# Substitutions in a nanobody directed at a DsrE family protein

The target is a bacterial DsrE family protein, or possibly one domain of it: MISLFLFFILPSFSFAQTSKNLTTASPKDTLVVLWTSGDVEVAEKVALMYTHAAAKNKWFDKVILIVWGPSANLLANNEKLQEKIKSMIADGIHVQACIVCANSYGVAGKLKELDIEVLGMGKPLTAYLKKGYSQLTF

The starting nanobody, numbered sequentially along its chain: QVQLQESGGGLVEAGGSLRLSCLGSGLISSVHAMGWFRQAPGKEREFVASISSIGGRTNYADSVKGRFTISRDNAKNTVYLQMSSLKPEDTAVYYCAGRTLLDELVWGQGTQVTVSS

The two are predicted to dock like this:
């Protein structure tokens, strides 16, 4: 239909130009926390504590937590940390996990039940780094 | 998979107030910065307000500063636009929009706001 085709052409161009107002003011206003350690003390006292505080106190415009490595196994088997993650998501933190690592521990299904996005993380992490986002690793 | 649905539009007298809501569904946590845009008849769509993923940074078009307030409730996956001191020139279809972590744009279907003089 001619009208449907014209609709997609005109709005797409205009929307692309105006959509730049939805980006952060600076790449450094995005925090990426790569959480790898399987140590519960690191999780509770540093990795999740700082990440959650950064979001609650609005120190950044966007906060991403990436669960990659032994941390995936720890999280999947620790109910207290699972409740912490749920509250962090409710406070606006985006939580991602590496699917290859989660599958190697057999925990991908459990992580998905926690509303964690489980995917191949190589490309997303690379994109975050190339955009110049602030990054911490625990 | 992320969908945005606006609500709260309607007819209101000049000087009045309305609150628009934008409810997200799907993997909404993967949508970071969100905002409102509007399109009046015969005009191009224009920016109204935006809010960061965490909710700490807001921006407004000059034409609405001091009259409109954007906010979000991340636990409810909802962004709000509180409009006050409404003017006939605020009449438009209001669209909610969001940007994913991969820079993809997601739009709602729009809600009509009509301000009568």
């Amino acid at each position: 239909m001619i009208s449907l085709f014209l609709f997609f052409i005109l709005p797409s161009f205009s929307f692309a130009q105006t959509s730049k107002n939805l980006t952060t003011a600076s790449p450094k206003d995005t925090l990426v926390v790569l959480w790898t350690s399987g140590d519960v003390e690191v999780a509770e006292k540093v990795a999740l504590m700082y990440t959650h505080a950064a979001a609650k106190n609005k120190w950044f415009d966007k906060v991403i937590l990436i669960v990659w490595g032994p941390s995936a196994n720890l999280l999947a088997n620790n109910e207290k940390l699972q409740e912490k993650i749920k509250s962090m998501i409710a406070d606006g933190i985006h939580v991602q996990a590496c699917i290859v690592c989660a599958n190697s521990y057999g925990v991908a299904g459990k992580l998905k039940e926690l509303d964690i996005e489980v995917l191949g993380m190589g490309k997303p992490l690379t994109a975050y780094l190339k955009k110049g986002y602030s990054q911490l690793t625990f | 998979q992320v969908q945005l649905q606006e609500s709260g539009g309607g007819l209101v007298e000049a000087g009045g107030s309305l609150r628009l809501s934008c409810l997200g569904s799907g993997l909404i946590s993967s949508v970071h910065a969100m905002g409102w845009f509007r399109q009046a008849p015969g005009k191009e769509r224009e920016f109204v307000a935006s809010i960061s993923s965490i909710g700490g940074r807001t921006n407004y078009a000059d034409s609405v500063k001091g009259r409109f307030t954007i906010s979000r409730d991340n636990a409810k996956n909802t962004v709000y636009l509180q409009m006050s001191s409404l003017k006939p020139e605020d009449t438009a279809v209001y669209y909610c929009a969001g940007r994913t972590l991969l820079d993809e744009l997601v739009w709602g279907q729009g809600t009509q706001v009509t301000v009568s003089s």

All structures and outcomes here are computed predictions, and none comes from an assay.

## 1. A33->Q

The calculation is indifferent to A33->Q in CDR1, and the starting design remains the reference. Glutamine rests against target L22 just as alanine does, suggesting that this site accommodates a longer, polar side chain without profiting from it.

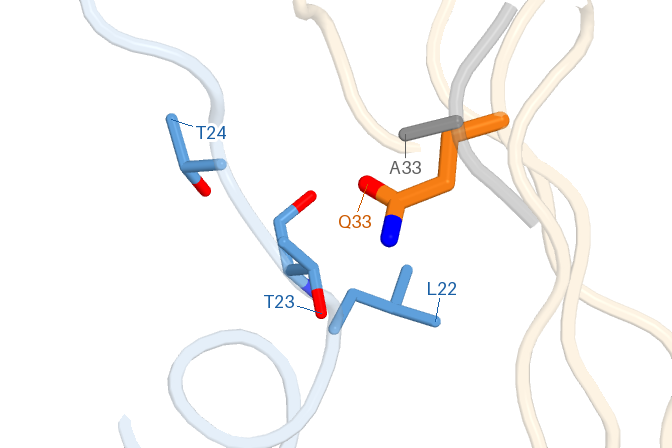
A33->Q near target L22, T23 and T24, with the old side chain gray, the new one orange and target residues blue. The close-ups each come from a single predicted structure, whose polar contacts are dashed; a bond that most other predictions lack is treated as absent in the text.

## 2. S30->T and L101->F

Together, S30->T in CDR1 and L101->F in CDR3 are strongly disfavored. In the reference, the S30 backbone hydrogen-bonds to target H94, while L101 lies against target K62, I64 and H94. The variant has no reliable predicted pose. A rigid ring may fit these strand residues poorly, but either substitution could be responsible.

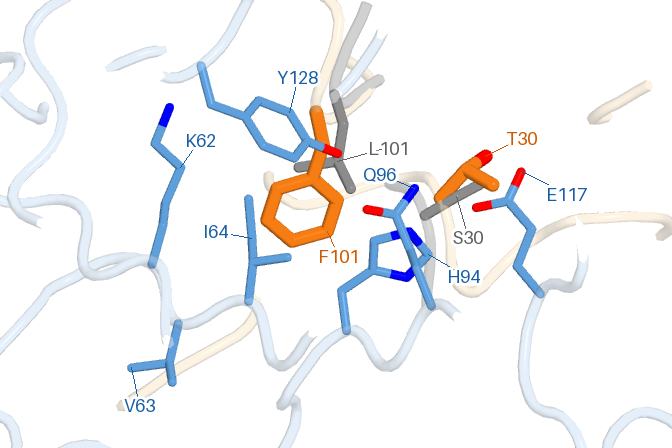
S30->T and L101->F, with target residues including K62, I64 and H94.

## 3. S52->P

The calculation disfavors S52->P in CDR2. Serine contacts target D61, and the model cannot place the proline variant with confidence. Proline restricts the backbone, which might disturb the hydrogen bonds that the neighboring S53 and I54 make to the same aspartate.

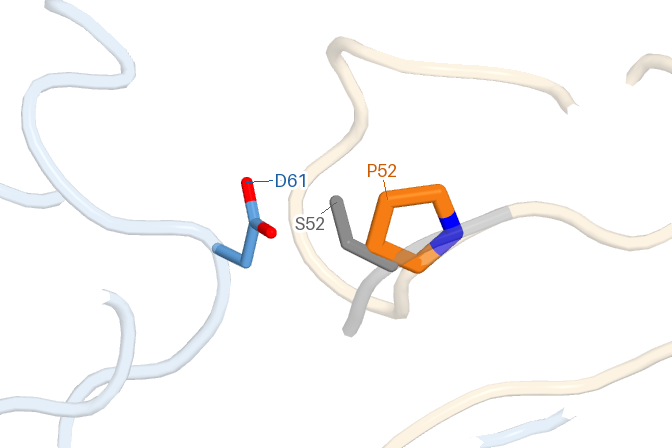
S52->P beside target D61.

## 4. G35->R

G35->R, at the end of CDR1, is heavily disfavored. Glycine only grazes target L22, and no dependable pose emerges with arginine. There is plausibly too little room for a long, charged side chain beside this hydrophobic residue.

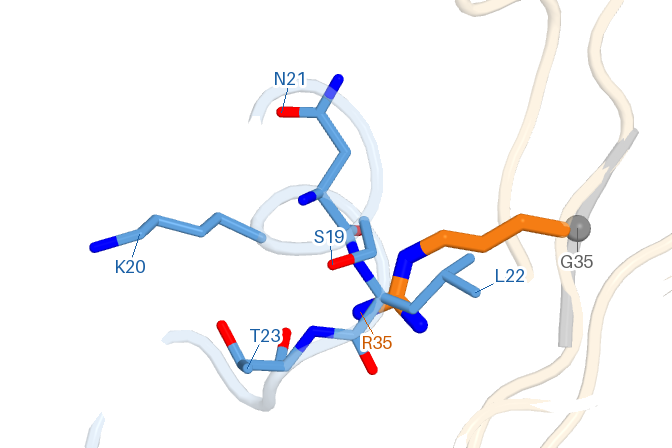
G35->R laid onto the earlier pose, near target S19, N21 and L22.

## 5. I54->Y

I54->Y in CDR2 is favored by the calculation and becomes the reference. Tyrosine keeps isoleucine's contacts with target A55, D61, K62, V63 and G92, but gives up target K58 and the backbone hydrogen bond to D61. It instead hydrogen-bonds to the target backbone at V63 and G92. A ring tipped with a hydroxyl can both fill space and satisfy backbone polar groups, which may explain the gain in this pose.

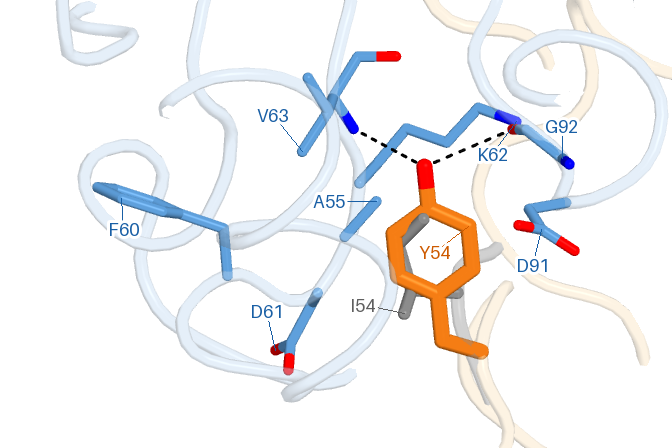
I54->Y among target A55, D61, K62, V63 and G92.

## 6. L105->F

L105->F in CDR3 makes no appreciable difference and is not retained. Leucine leans on target F15, whereas phenylalanine lies against target T18, S19 and L22. One hydrophobic contact appears simply to replace another.

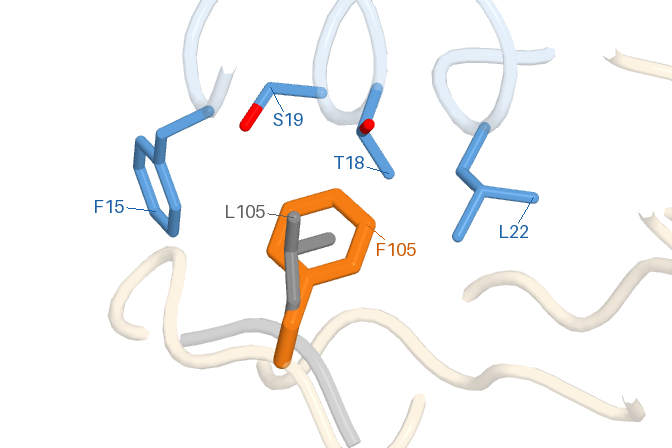
L105->F with target F15, T18, S19 and L22.

## 7. V31->F

The calculation favors V31->F in CDR1, which joins Y54 in the reference. Both valine and phenylalanine merely brush target K62, so direct contact does not explain the result. The effect may pass through the loop: binder S29 now meets target G92, and binder H32 gains contact with target T30 and a hydrogen bond to target Y133.

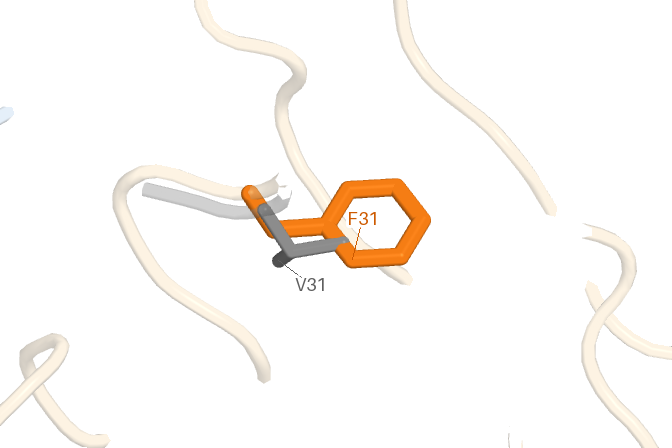
V31->F, with no target residue near enough to be drawn.

## 8. G98->Y and L102->V

The CDR3 pair G98->Y and L102->V is disfavored by a wide margin. In the reference, G98 is just within reach of target L22, and L102 rests on target Y128. The variant's pose is too uncertain to interpret. Tyrosine could crowd the loop's base, or valine could fall short of the helix, but the two effects cannot be separated.

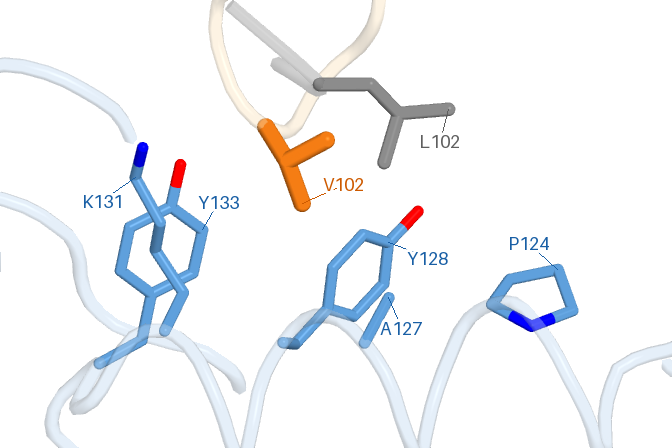
L102->V near target A127, Y128 and K131.

## 9. I28->R

On this reference, I28->R in CDR1 is disfavored. Isoleucine has no persistent target contact, while R28 hydrogen-bonds through its backbone to target E117. The nanobody also shifts, and its S29 loses hydrogen bonds to target K62 and H94 along with contact with target G92. These losses may outweigh the new bonds, including those from CDR3 to target K62 and K131.

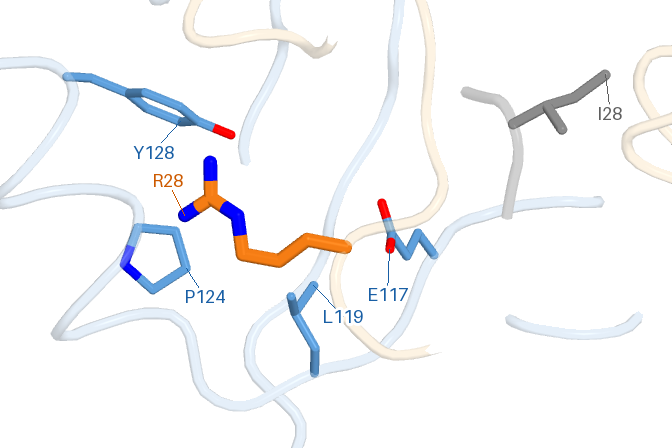
I28->R near target E117 and L119, with the old binder laid onto the new pose.

## 10. R99->E and L101->P

The calculation disfavors the combination of R99->E and L101->P in CDR3. Arginine hydrogen-bonds to the backbone of target S19 and contacts target L22 and T23; glutamate keeps only L22. Proline preserves leucine's contacts with target I64, Y128 and Y133 but loses K62 and H94. Both positions give something up, so neither alone can be blamed.

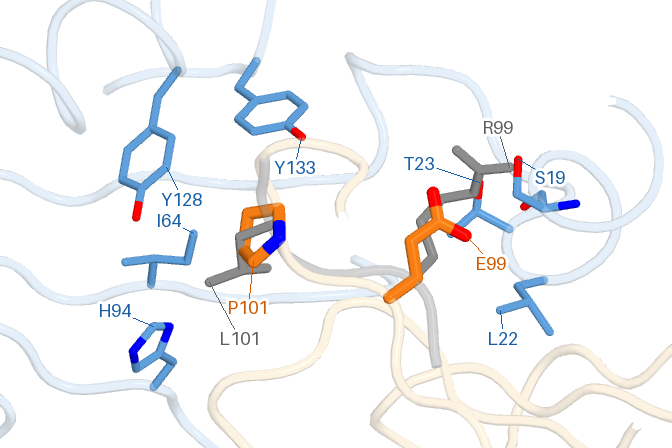
R99->E and L101->P, with target S19, L22, T23, I64, H94 and Y128.

## 11. R99->Y

R99->Y alone is strongly disfavored. Like glutamate, tyrosine keeps target L22 but loses T23 and the hydrogen bond to S19. The pose also moves, breaking the hydrogen bonds of binder S29. Both replacements suggest that this site needs arginine's flexible reach and its ability to donate hydrogen bonds to backbone carbonyls.

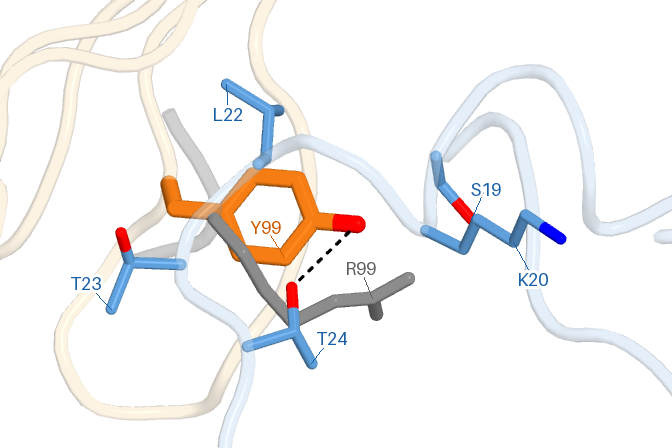
R99->Y near target S19, L22 and T23.

## 12. F31->G and G56->D

F31->G in CDR1 with G56->D in CDR2 leaves the prediction essentially unchanged, and the reference stands. Position 31 stays peripheral, skimming target H94 in place of K62. Aspartate forms a salt bridge with target K58, which G56 hardly reaches, but the pose shifts and binder S29 loses contacts. A gain and a loss may cancel, although neither is isolated.

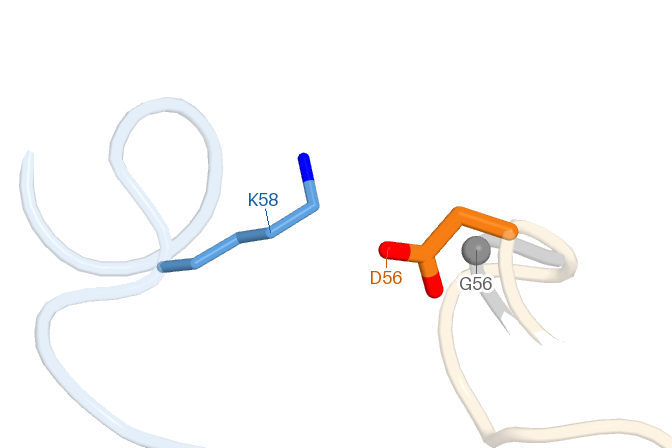
G56->D beside target K58, with the old binder laid onto the new pose.

## 13. L101->G

L101->G is disfavored by the calculation. The backbone hydrogen bond to target Y133 survives, but leucine's packing against target K62, I64, H94 and Y128 disappears. This points to a role for the hydrophobic side chain itself, consistent with the proline variant's partial loss of the same contacts.

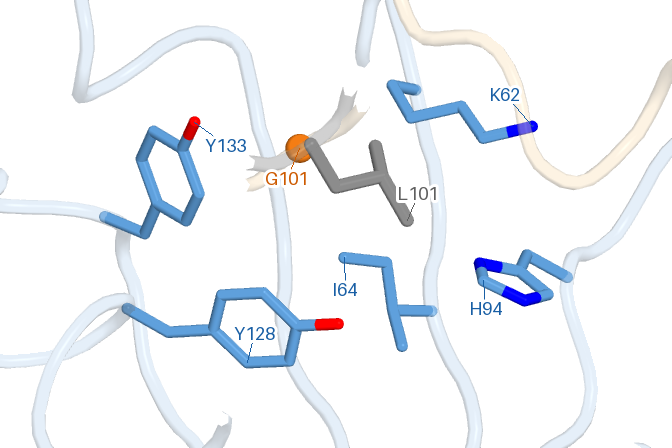
L101->G among target K62, I64, H94, Y128 and Y133.

## 14. D103->N

The calculation also disfavors D103->N in CDR3. Aspartate forms a salt bridge with target K131, whereas asparagine makes only glancing contact with target K131 and T23. Because the two side chains are nearly the same size, the lost negative charge is the likely cause.

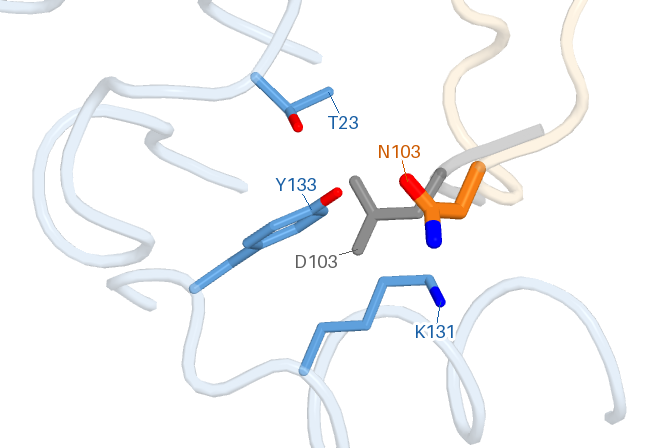
D103->N near target T23, K131 and Y133.

## 15. I28->R and Y54->I

Combined, I28->R in CDR1 and Y54->I in CDR2 are favored, and this variant becomes the reference. In a shifted pose, R28 again hydrogen-bonds through its backbone to target E117 and now also lies against target L119. Isoleucine contacts target A55, K62, V63 and G92 without tyrosine's hydrogen bonds. Binder S53 takes up hydrogen bonds to target H94 and the G92 backbone as S29 releases both residues.

Since R28 is disfavored alongside Y54, and tyrosine is preferred earlier, the two positions appear coupled. The smaller isoleucine may let CDR2 settle into the pose that accompanies R28.

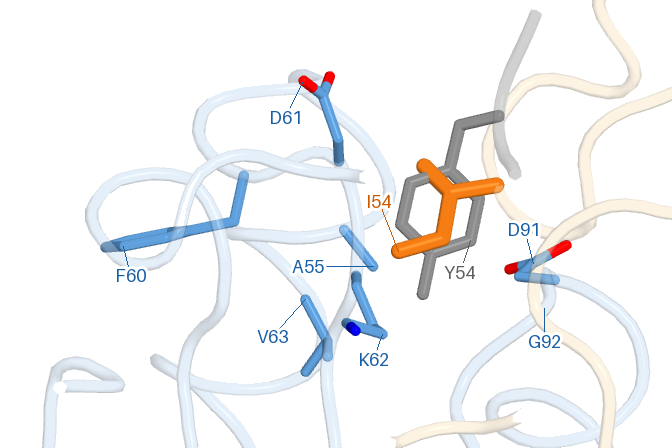
Y54->I among target A55, K62, V63 and G92.

## 16. H32->Q

H32->Q in CDR1 is sharply disfavored. Histidine sits against target T24 and K62, while glutamine makes only marginal contact there and with target K131 and Y133. The pose changes, costing binder R28 its bond to target E117 and binder S53 its hold on target G92. The flat ring may provide a brace that a flexible amide cannot.

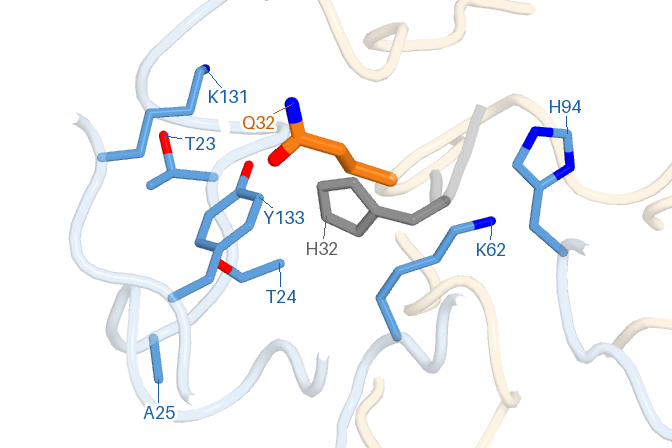
H32->Q with target T24, K62, K131 and Y133.

## The resulting design and the target's preferences

The best design is variant 15: QVQLQESGGGLVEAGGSLRLSCLGSGLRSSFHAMGWFRQAPGKEREFVASISSIGGRTNYADSVKGRFTISRDNAKNTVYLQMSSLKPEDTAVYYCAGRTLLDELVWGQGTQVTVSS

It differs from the start only by I28->R and V31->F, since position 54 returns to isoleucine. The calculation strongly favors it over the starting design and models its interface with confidence.

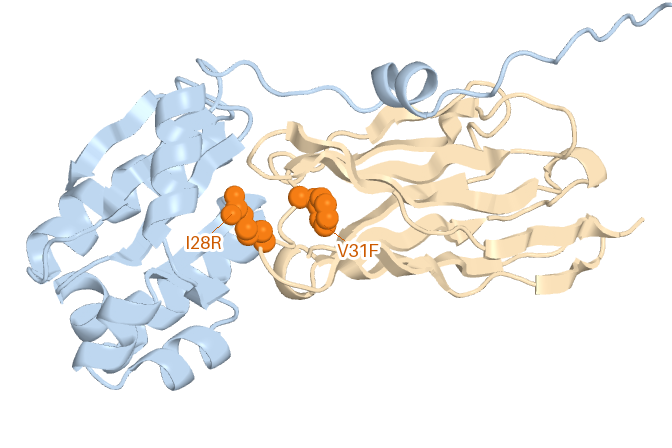
The whole final complex, with the target pale blue, the binder pale orange and side chains that differ from the start as orange spheres.

The predictions favor a CDR3 with arginine at 99 to hydrogen-bond to the target backbone around S19 and L22, leucine at 101 to cover target K62, I64, H94 and Y128, and aspartate at 103 to pair with a target lysine, K62 in the final pose. Binder L102 adds hydrophobic contact with the helix bearing target Y128, and framework residues F37, R45, F47 and W107 meet the target between F15 and N21, though none is tested alone.

In CDR1, the predictions favor histidine at 32 against target T24 and K62, and phenylalanine at 31, probably for an indirect effect. Position 54 suits a hydrophobic side chain near target A55 and G92, chosen together with position 28: tyrosine is favored with I28, but isoleucine with R28, in the pose where S53 bonds to target G92 and H94.

Positions 33 and 105 tolerate the larger residues tried without benefit. The predictions argue against arginine at 35, proline at 52, glutamine at 32, tyrosine at 99, and removing either the side chain at 101 or the charge at 103.